Q: The target is the tail assembly chaperone protein from Caudoviricetes, the tailed phages, and the chain shown may be one domain of it: MQEQKVVTIKGKDYTVQFPNVGQYYQIEVNKQRLSGGYYNTLLQNPTVSASNALDAIDIEATLSVICPQLLRDLKVGSLSELGLQDFQELRKIYLEQIFPFLKEGYDLLKS
The binder is a nanobody, and it serves as the first incumbent, meaning the best design so far: QVQLQESGGGLVQAGGSLRLSCAASGNPYLLNWMGWYRQAPGKEREFVAAINNVGSTNYADSVKGRFTISRDNAKNTVYLQMNSLKPEDTAVYYCASYNGFYWGQGTQVTVSS

Folding the sequences together gives this model.
């Protein structure tokens, strides 16, 4: 079982630890907070803007728990303040590296 | 409660093609990103390709230009067209749903040299 994952953003390495049960729950709480309670509404009404908002919410909710130093290093108040190219790079790393790493833990929480 | 079912895997010679399908069933609210990950024996799962609910795509560098992901929202199905297959593409391919954390059972792709 992999206990940690290293990801590289703008040439800097960040270590993400495998989350515990409380951390998985905090990520879900953060999604509701960051979306103002509209997370499911955004999911059910697919526009380019809603899809991008969901991505930003998911990534920020996740990183604020498992790798807050990465968010601090981006030096923005929220991911919605990132330039498009930086956001696309972050989303690519989230989809390619962070999501599959986290999936194992979410599967364990379902069982 | 989304279930994901992969199909289309098999044995193929290098340079050949396969098309994988992933059908989503249950009550899937429109899933934002759906995609494919693969795992070769003794290796970590790696990202292959993903497509979101409005048609934006993301490809791993190792498959760009050879693989094409597409999506039929009416059928809740995602497809992976794999061309110019190489032995290093040999793996179990898993369909995944990003926002719902759903993961299929996998389909084996074997590329012989």
């Amino acid at each position: 079982m992999q206990e940690q994952k290293v990801v590289t953003i703008k040439g800097k390495d960040y270590t993400v630890q495998f989350p515990n049960v409380g951390q998985y729950y905090q990520i879900e709480v953060n999604k509701q907070r960051l979306s103002g309670g509209y997370y499911n509404t955004l999911l059910q009404n697919p526009t380019v803007s809603a899809s991008n908002a969901l991505d930003a919410i998911d990534i920020e909710a996740t990183l604020s728990v498992i790798c807050p130093q990465l968010l601090r290093d981006l030096k923005v108040g929220s991911l919605s303040e990132l330039g498009l190219q930086d956001f696309q790079e972050l989303r690519k790393i989230y989809l390619e590296q962070i999501f599959p790493f986290l999936k194992e833990g979410y599967d364990l929480l379902k069982s | 409660q989304v279930q994901l079912q992969e199909s289309g895997g098999g044995l193929v010679q290098a340079g050949g093609s396969l098309r994988l399908s992933c059908a989503a069933s249950g009550n899937p609210y429109l899933l934002n990103w759906m995609g494919w990950y693969r795992q070769a024996p003794g290796k970590e799962r790696e990202f292959v390709a993903a497509i979101n609910n409005v048609g934006s795509t993301n490809y791993a560098d190792s498959v760009k230009g050879r693989f094409t992901i597409s999506r039929d929202n009416a059928k809740n199905t995602v497809y992976l067209q794999m061309n110019s297959l190489k032995p290093e593409d040999t793996a179990v391919y898993y369909c995944a749903s990003y926002n719902g954390f759903y993961w299929g059972q996998g389909t084996q792709v074997t590329v012989s040299s």
Where does it sit?

A: Mostly on helices. One stretch of the target runs from Tyr39 to Ile59 and includes a short loop at Pro46 and Thr47; another runs from Arg91 to Tyr106. The binder's CDR1 and CDR2 lie near Ser51 and Asp55 of the target, while its CDR3 reaches Leu95, Phe99 and Lys103. Residue numbers simply count along each chain, not by an antibody scheme. Structures and outcomes alike are computed, not measured: each design is judged on its predicted complex and how well that interface scores.

Q: The first mutant carries two mutations, Asn32 to Arg in CDR1 and Asn52 to Arg in CDR2. How does it compare with the incumbent?

A: It is superior by the score, and both mutations are carried forward. Asn32 hydrogen-bonds to the target's Ser51 and Asp55, and Asn52 makes only slight contact with Ser51. In the mutant, Arg32 forms salt bridges with the target's Asp55 and Asp58, and Arg52 forms one with Asp55 while hydrogen-bonding to the target's Asn52. Arg52 also lies near the target's Arg91, a like charge. The likely reason is that positive side chains suit this acidic patch, but the pair doesn't show how much each contributes.

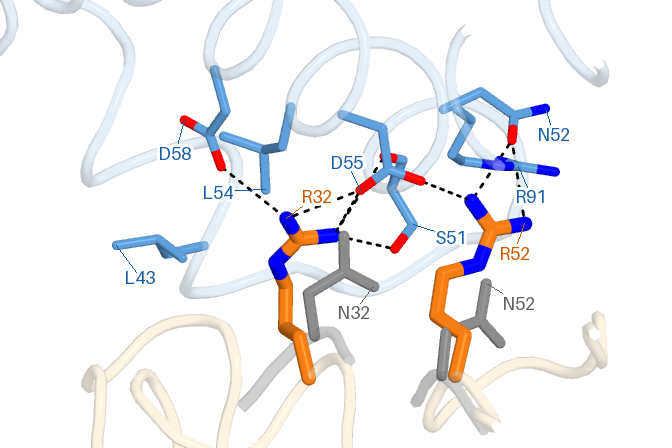
Binder mutations Asn32 to Arg and Asn52 to Arg, near target residues Ser51, Asp55, Asp58 and Arg91 (old side chains gray, new ones orange, target blue). Throughout, dashed lines are the polar contacts of just the one model drawn; some don't hold up in repeat predictions, and the text doesn't count them.

Q: Next, Tyr98 to Phe in CDR3. What does removing one hydroxyl do?

A: The calculation favors it, so Phe98 joins the incumbent. Tyr98 packs against the target's Leu95 and Phe99, and Phe98 keeps both contacts. Since Tyr98 shows no hydrogen bond to the target, the gain may come from placing a less polar ring in a hydrophobic spot.

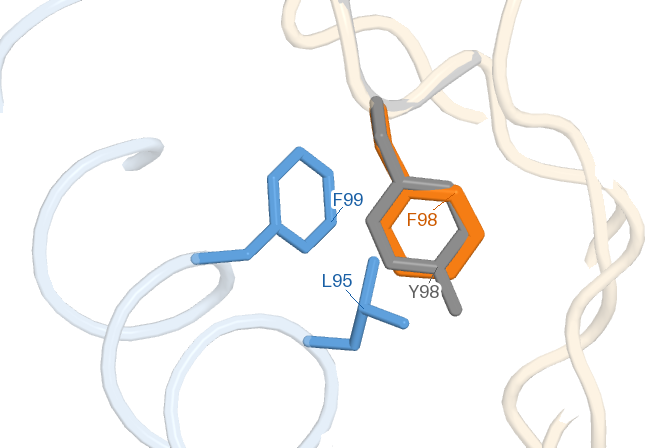
Binder mutation Tyr98 to Phe, beside target residues Leu95 and Phe99.

Q: Now Tyr29 to Arg in CDR1, together with Val54 to Leu in CDR2?

A: This mutant is far inferior by the score, and the incumbent stays. Tyr29 packs on the target's Leu43 and Gln44, whereas Arg29 has no lasting contact with the target. Leu54 still rests on the target's Pro46, as Val54 does. The loss of the aromatic contact at 29 is a plausible cause, though the two mutations aren't separated.

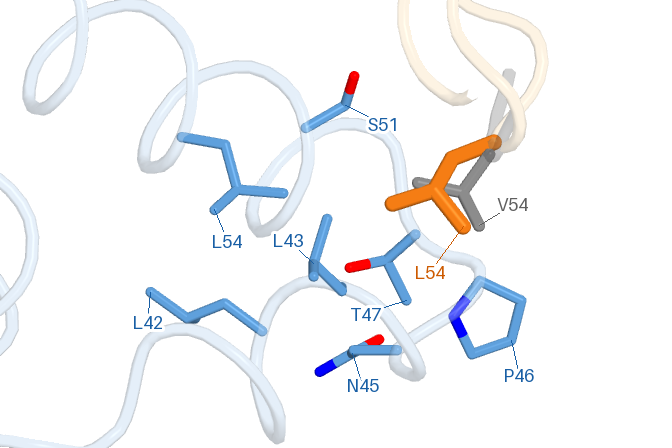
Binder mutation Val54 to Leu, near target residues Pro46, Thr47 and Ser51, with the old binder laid onto the new pose.

Q: What about Gly100 to Ile, in CDR3?

A: The calculation strongly disfavors it, and Gly100 stays. The glycine's backbone hydrogen-bonds to the target's Lys110; Ile100 has no steady contact with the target at all. Some contacts appear elsewhere, including Trp103 of the binder against the target's Pro100, without rescuing the score. Perhaps the loop has little room for a side chain here.

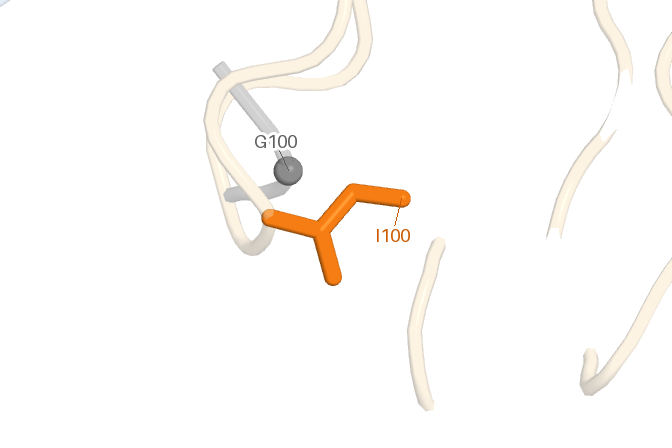
Binder mutation Gly100 to Ile, with no target residue close enough to be drawn.

Q: And Ser56 to Trp, in CDR2?

A: By the score it is far inferior, so the serine remains. Ser56 only grazes the target's Arg91, while Trp56 packs on the target's Gln88. Around it, however, Trp33 loses its hydrogen bond to Asp55, Val54 its packing on Pro46, and the backbone of Tyr59 its hydrogen bond to Lys92. The new side chain's bulk probably disturbs more than its own contact repays.

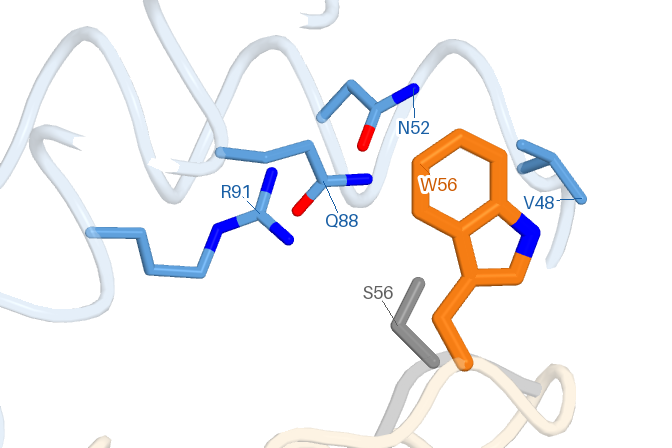
Binder mutation Ser56 to Trp, near target residues Val48, Asn52, Gln88 and Arg91.

Q: The next mutant pairs Tyr29 to Trp in CDR1 with Phe98 to Arg in CDR3. Does it displace the incumbent?

A: No, it is strongly disfavored by the calculation. Trp29 keeps the contacts of Tyr29 with the target's Leu43 and Gln44. Arg98 gains salt bridges with the target's Asp55 and Asp58, but gives up Phe98's packing on Leu95. Meanwhile the binder's Arg32 loses its salt bridge with Asp58, and Trp33 its contacts with Asp55. A charged side chain is probably a poor replacement for a hydrophobic ring at 98, although Trp29 could also play a part.

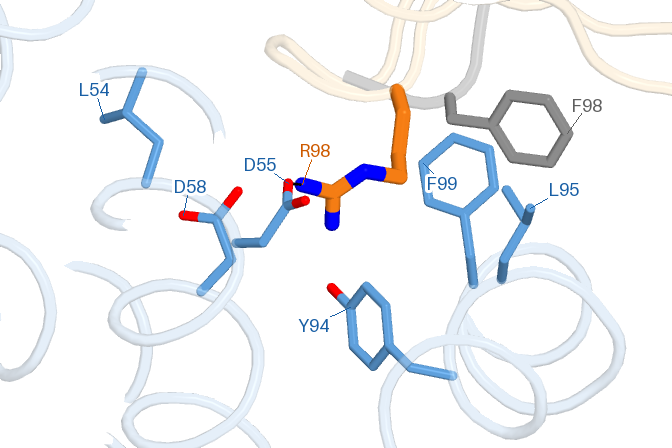
Binder mutation Phe98 to Arg, near target residues Asp55, Asp58, Leu95 and Phe99.

Q: Two more CDR3 mutations come together: Ser97 to Asp and Phe101 to Leu. What happens?

A: The pair is inferior by the score, by a plain margin rather than a large one, and neither mutation is kept. Residue 97 only brushes the target's Phe99, before and after. Phe101 packs on the target's Phe99, Lys103 and Tyr106, and its backbone hydrogen-bonds to Lys110; Leu101 keeps Phe99 and Tyr106 but loses the two lysine contacts. The smaller, non-aromatic side chain may fill this area less well, but Asp97 isn't ruled out as a contributor.

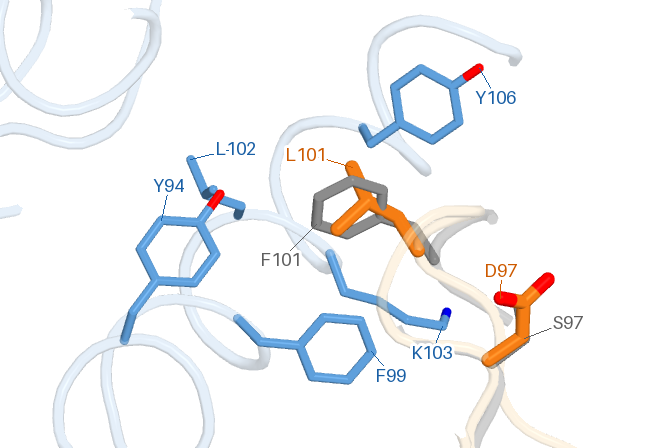
Binder mutations Phe101 to Leu and Ser97 to Asp, near target residues Phe99, Lys103 and Tyr106.

Q: Suppose Arg52 goes back to Asn in CDR2, with Gly100 to Tyr in CDR3?

A: That mutant is strongly disfavored, and the incumbent holds. Asn52 hydrogen-bonds to the target's Ser51 but has no salt bridge with Asp55. Tyr100 finds no steady partner on the target, and the glycine's backbone hydrogen bond to Lys110 disappears. Either loss could matter, and this mutant can't tell them apart.

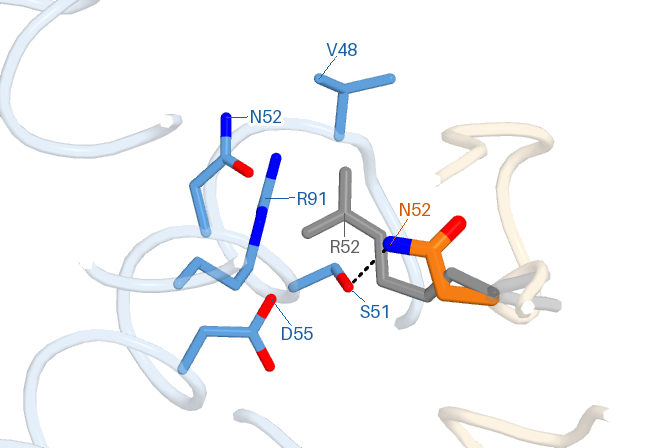
Binder mutation Arg52 to Asn, near target residues Ser51, Asn52, Asp55 and Arg91.

Q: How about Tyr102 to Phe, another CDR3 residue losing its hydroxyl?

A: The calculation neither favors nor disfavors it: the score is about level, and Tyr102 is retained. Tyr102 packs on the target's Lys110, while Phe102 makes only light contact with Lys103 and Lys110. The modest role of this side chain at the interface probably explains why so little changes.

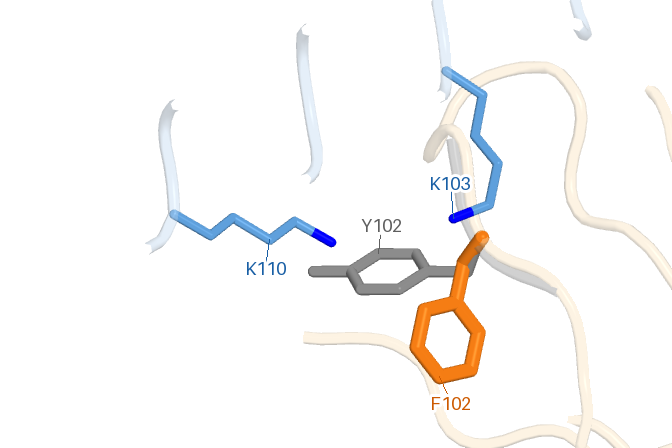
Binder mutation Tyr102 to Phe, near target residues Lys103 and Lys110.

Q: Then Asn58 to Asp, in CDR2?

A: This one is superior by the score, and Asp58 enters the incumbent. In the previous incumbent, Asn58 packs on the target's Leu95. Asp58 keeps that contact and adds a salt bridge with the target's Arg91, so the likely benefit is a negative charge facing a positive one. Other contacts shift too: Tyr29 now hydrogen-bonds to the target's Glu28 and Lys31, while Trp33 loses its hydrogen bond to Asp55.

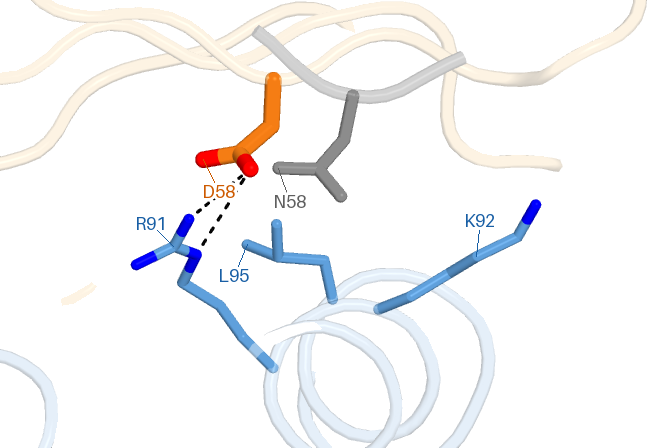
Binder mutation Asn58 to Asp, near target residues Arg91, Lys92 and Leu95.

Q: Position 98 again, this time Phe98 to Ala on its own?

A: It is far inferior by the score, and Phe98 stays. The ring's packing on the target's Leu95 and Phe99 shrinks to a faint touch on Phe99. The Tyr29 hydrogen bonds to Glu28 and Lys31 go as well. Alanine is probably too small to cover this hydrophobic surface.

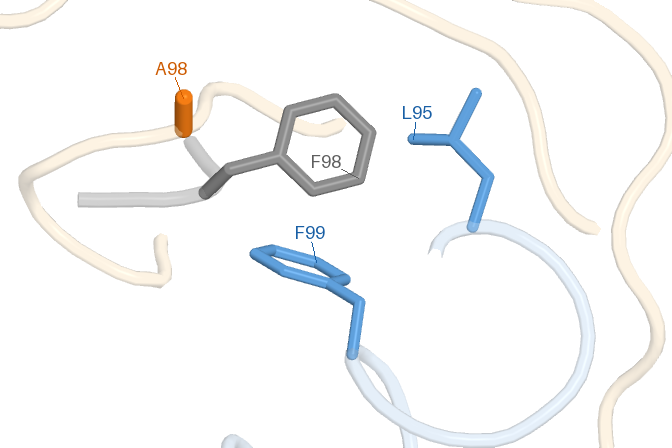
Binder mutation Phe98 to Ala, beside target residues Leu95 and Phe99.

Q: What if Arg52 to Asn is combined with Ser56 to Asp, both in CDR2?

A: The calculation strongly disfavors the pair. Asp56 does gain a salt bridge with the target's Arg91, and Asn52 hydrogen-bonds to Ser51. Yet the salt bridge between Arg52 and the target's Asp55 is gone. One new charge pair apparently doesn't make up for the other changes, though the share of each mutation stays open.

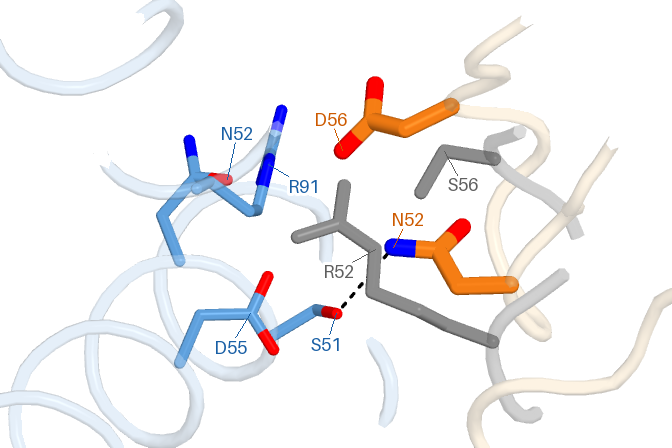
Binder mutations Arg52 to Asn and Ser56 to Asp, near target residues Ser51, Asp55 and Arg91.

Q: And two arginines in CDR3, Phe98 to Arg with Tyr102 to Arg?

A: Far inferior by the score, so neither is adopted. Arg98 again forms salt bridges with the target's Asp55 and Asp58 and again loses Leu95. Arg102 touches only Lys103, and lightly, much as Tyr102 does. The lost hydrophobic contact at 98 is a likely factor; a positive charge at 102, close to a lysine, may be another.

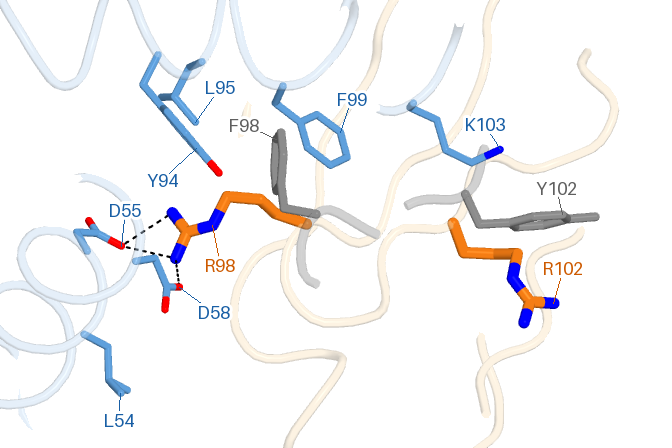
Binder mutations Phe98 to Arg and Tyr102 to Arg, near target residues Asp55, Asp58, Leu95 and Lys103.

Q: Could an aromatic side chain serve at 52? The mutation is Arg52 to Tyr.

A: It is strongly disfavored by the calculation, and Arg52 remains. Tyr52 packs on the target's Arg91 and Leu95, but the salt bridge with Asp55, the hydrogen bond to Asn52 and the packing on Ser51 all vanish. An uncharged ring can't replace the arginine's pairing with an acid, which probably accounts for much of the drop.

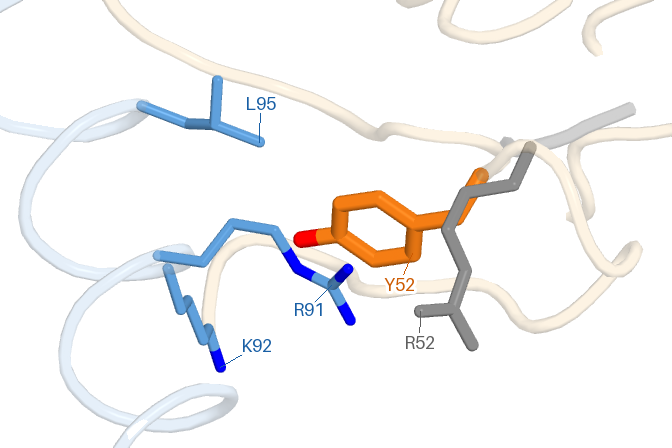
Binder mutation Arg52 to Tyr, near target residues Arg91, Lys92 and Leu95, with the old binder laid onto the new pose.

Q: Ser56 to Asp alone, then?

A: This mutant is far inferior by the score. Ser56 has no steady contact with the target, and Asp56 merely skims Val48 and Asn52, without the Arg91 salt bridge seen in the double mutant. Tyr29 loses its hydrogen bonds to Glu28 and Lys31, but the backbone of Tyr59 regains one to Lys92. These contacts don't fully explain so large a drop.

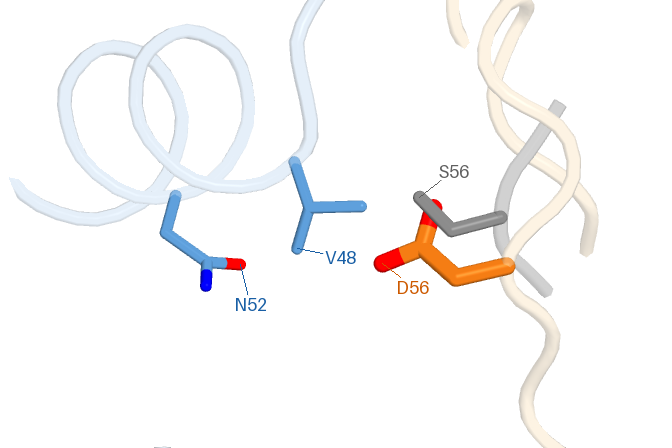
Binder mutation Ser56 to Asp, near target residues Val48 and Asn52.

Q: And Arg52 to Asn alone?

A: The calculation strongly disfavors this too, and the incumbent is unchanged. Asn52 hydrogen-bonds to the target's Ser51, but loses the salt bridge with Asp55 and the hydrogen bond to Asn52. Trp33 regains a hydrogen bond to Asp55, which evidently isn't enough. With no second mutation involved, the result points to the arginine's charge as the valuable feature.

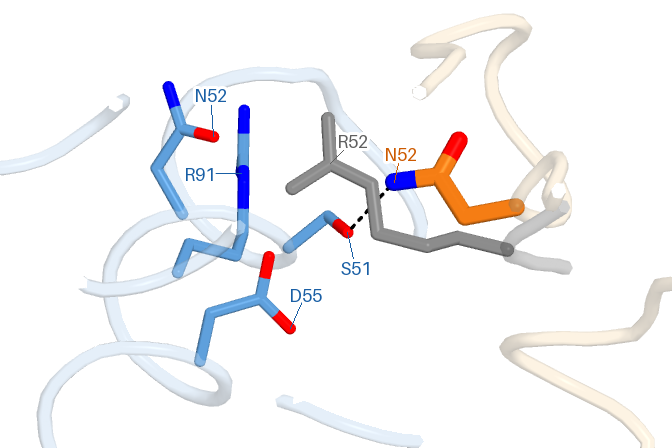
Binder mutation Arg52 to Asn, near target residues Ser51, Asn52, Asp55 and Arg91.

Q: Which design stands at the end, and what does it carry?

A: The best is the mutant that brought in Asp58. It holds Arg32, Arg52, Phe98 and Asp58, and is far superior to the starting design by the score: QVQLQESGGGLVQAGGSLRLSCAASGNPYLLRWMGWYRQAPGKEREFVAAIRNVGSTDYADSVKGRFTISRDNAKNTVYLQMNSLKPEDTAVYYCASFNGFYWGQGTQVTVSS

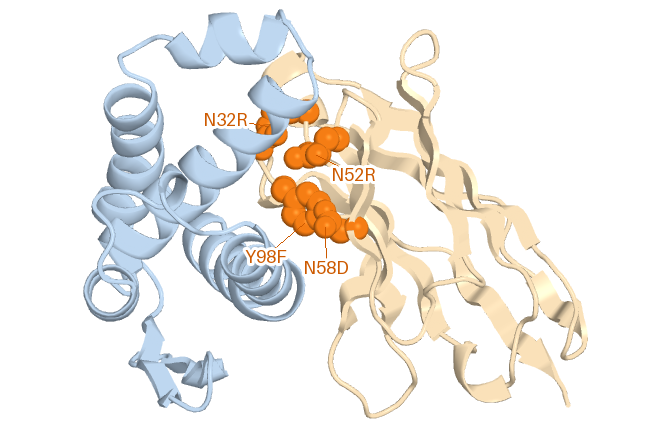
The whole final complex, with the target in pale blue, the binder in pale orange and the side chains that differ from the start as orange spheres.

Q: So what does this target want from a binder?

A: The predictions favor matching charge with charge around a hydrophobic center. At 52, arginine facing the target's Asp55 has the clearest support: asparagine and tyrosine each fare far worse alone. Arg32 meets Asp55 and Asp58, but it is tested only alongside Arg52, so its own value is less certain. At 58, aspartate facing Arg91 is favored over asparagine.

The center is the target's Leu95 and Phe99, where position 98 needs a flat hydrophobic ring. Phenylalanine is favored over tyrosine, alanine is far worse, and arginine does badly in both of its pairings. Phe101 seems worth keeping beside Phe99, Lys103 and Tyr106, and so does Tyr29 near Leu43, though the evidence for each comes only from double mutants.

Some positions favor restraint. Gly100 is best left alone: isoleucine is strongly disfavored by itself, and tyrosine fares no better in a pair. Ser56 should stay small and uncharged, since tryptophan and aspartate each cost a great deal. Position 102 tolerates phenylalanine, but arginine there appears only in a poor pair. Above all, avoid giving up the ring at 98 for a charge, even one that finds acidic partners. All of this is what the predictions favor; whether any of these designs binds is unknown.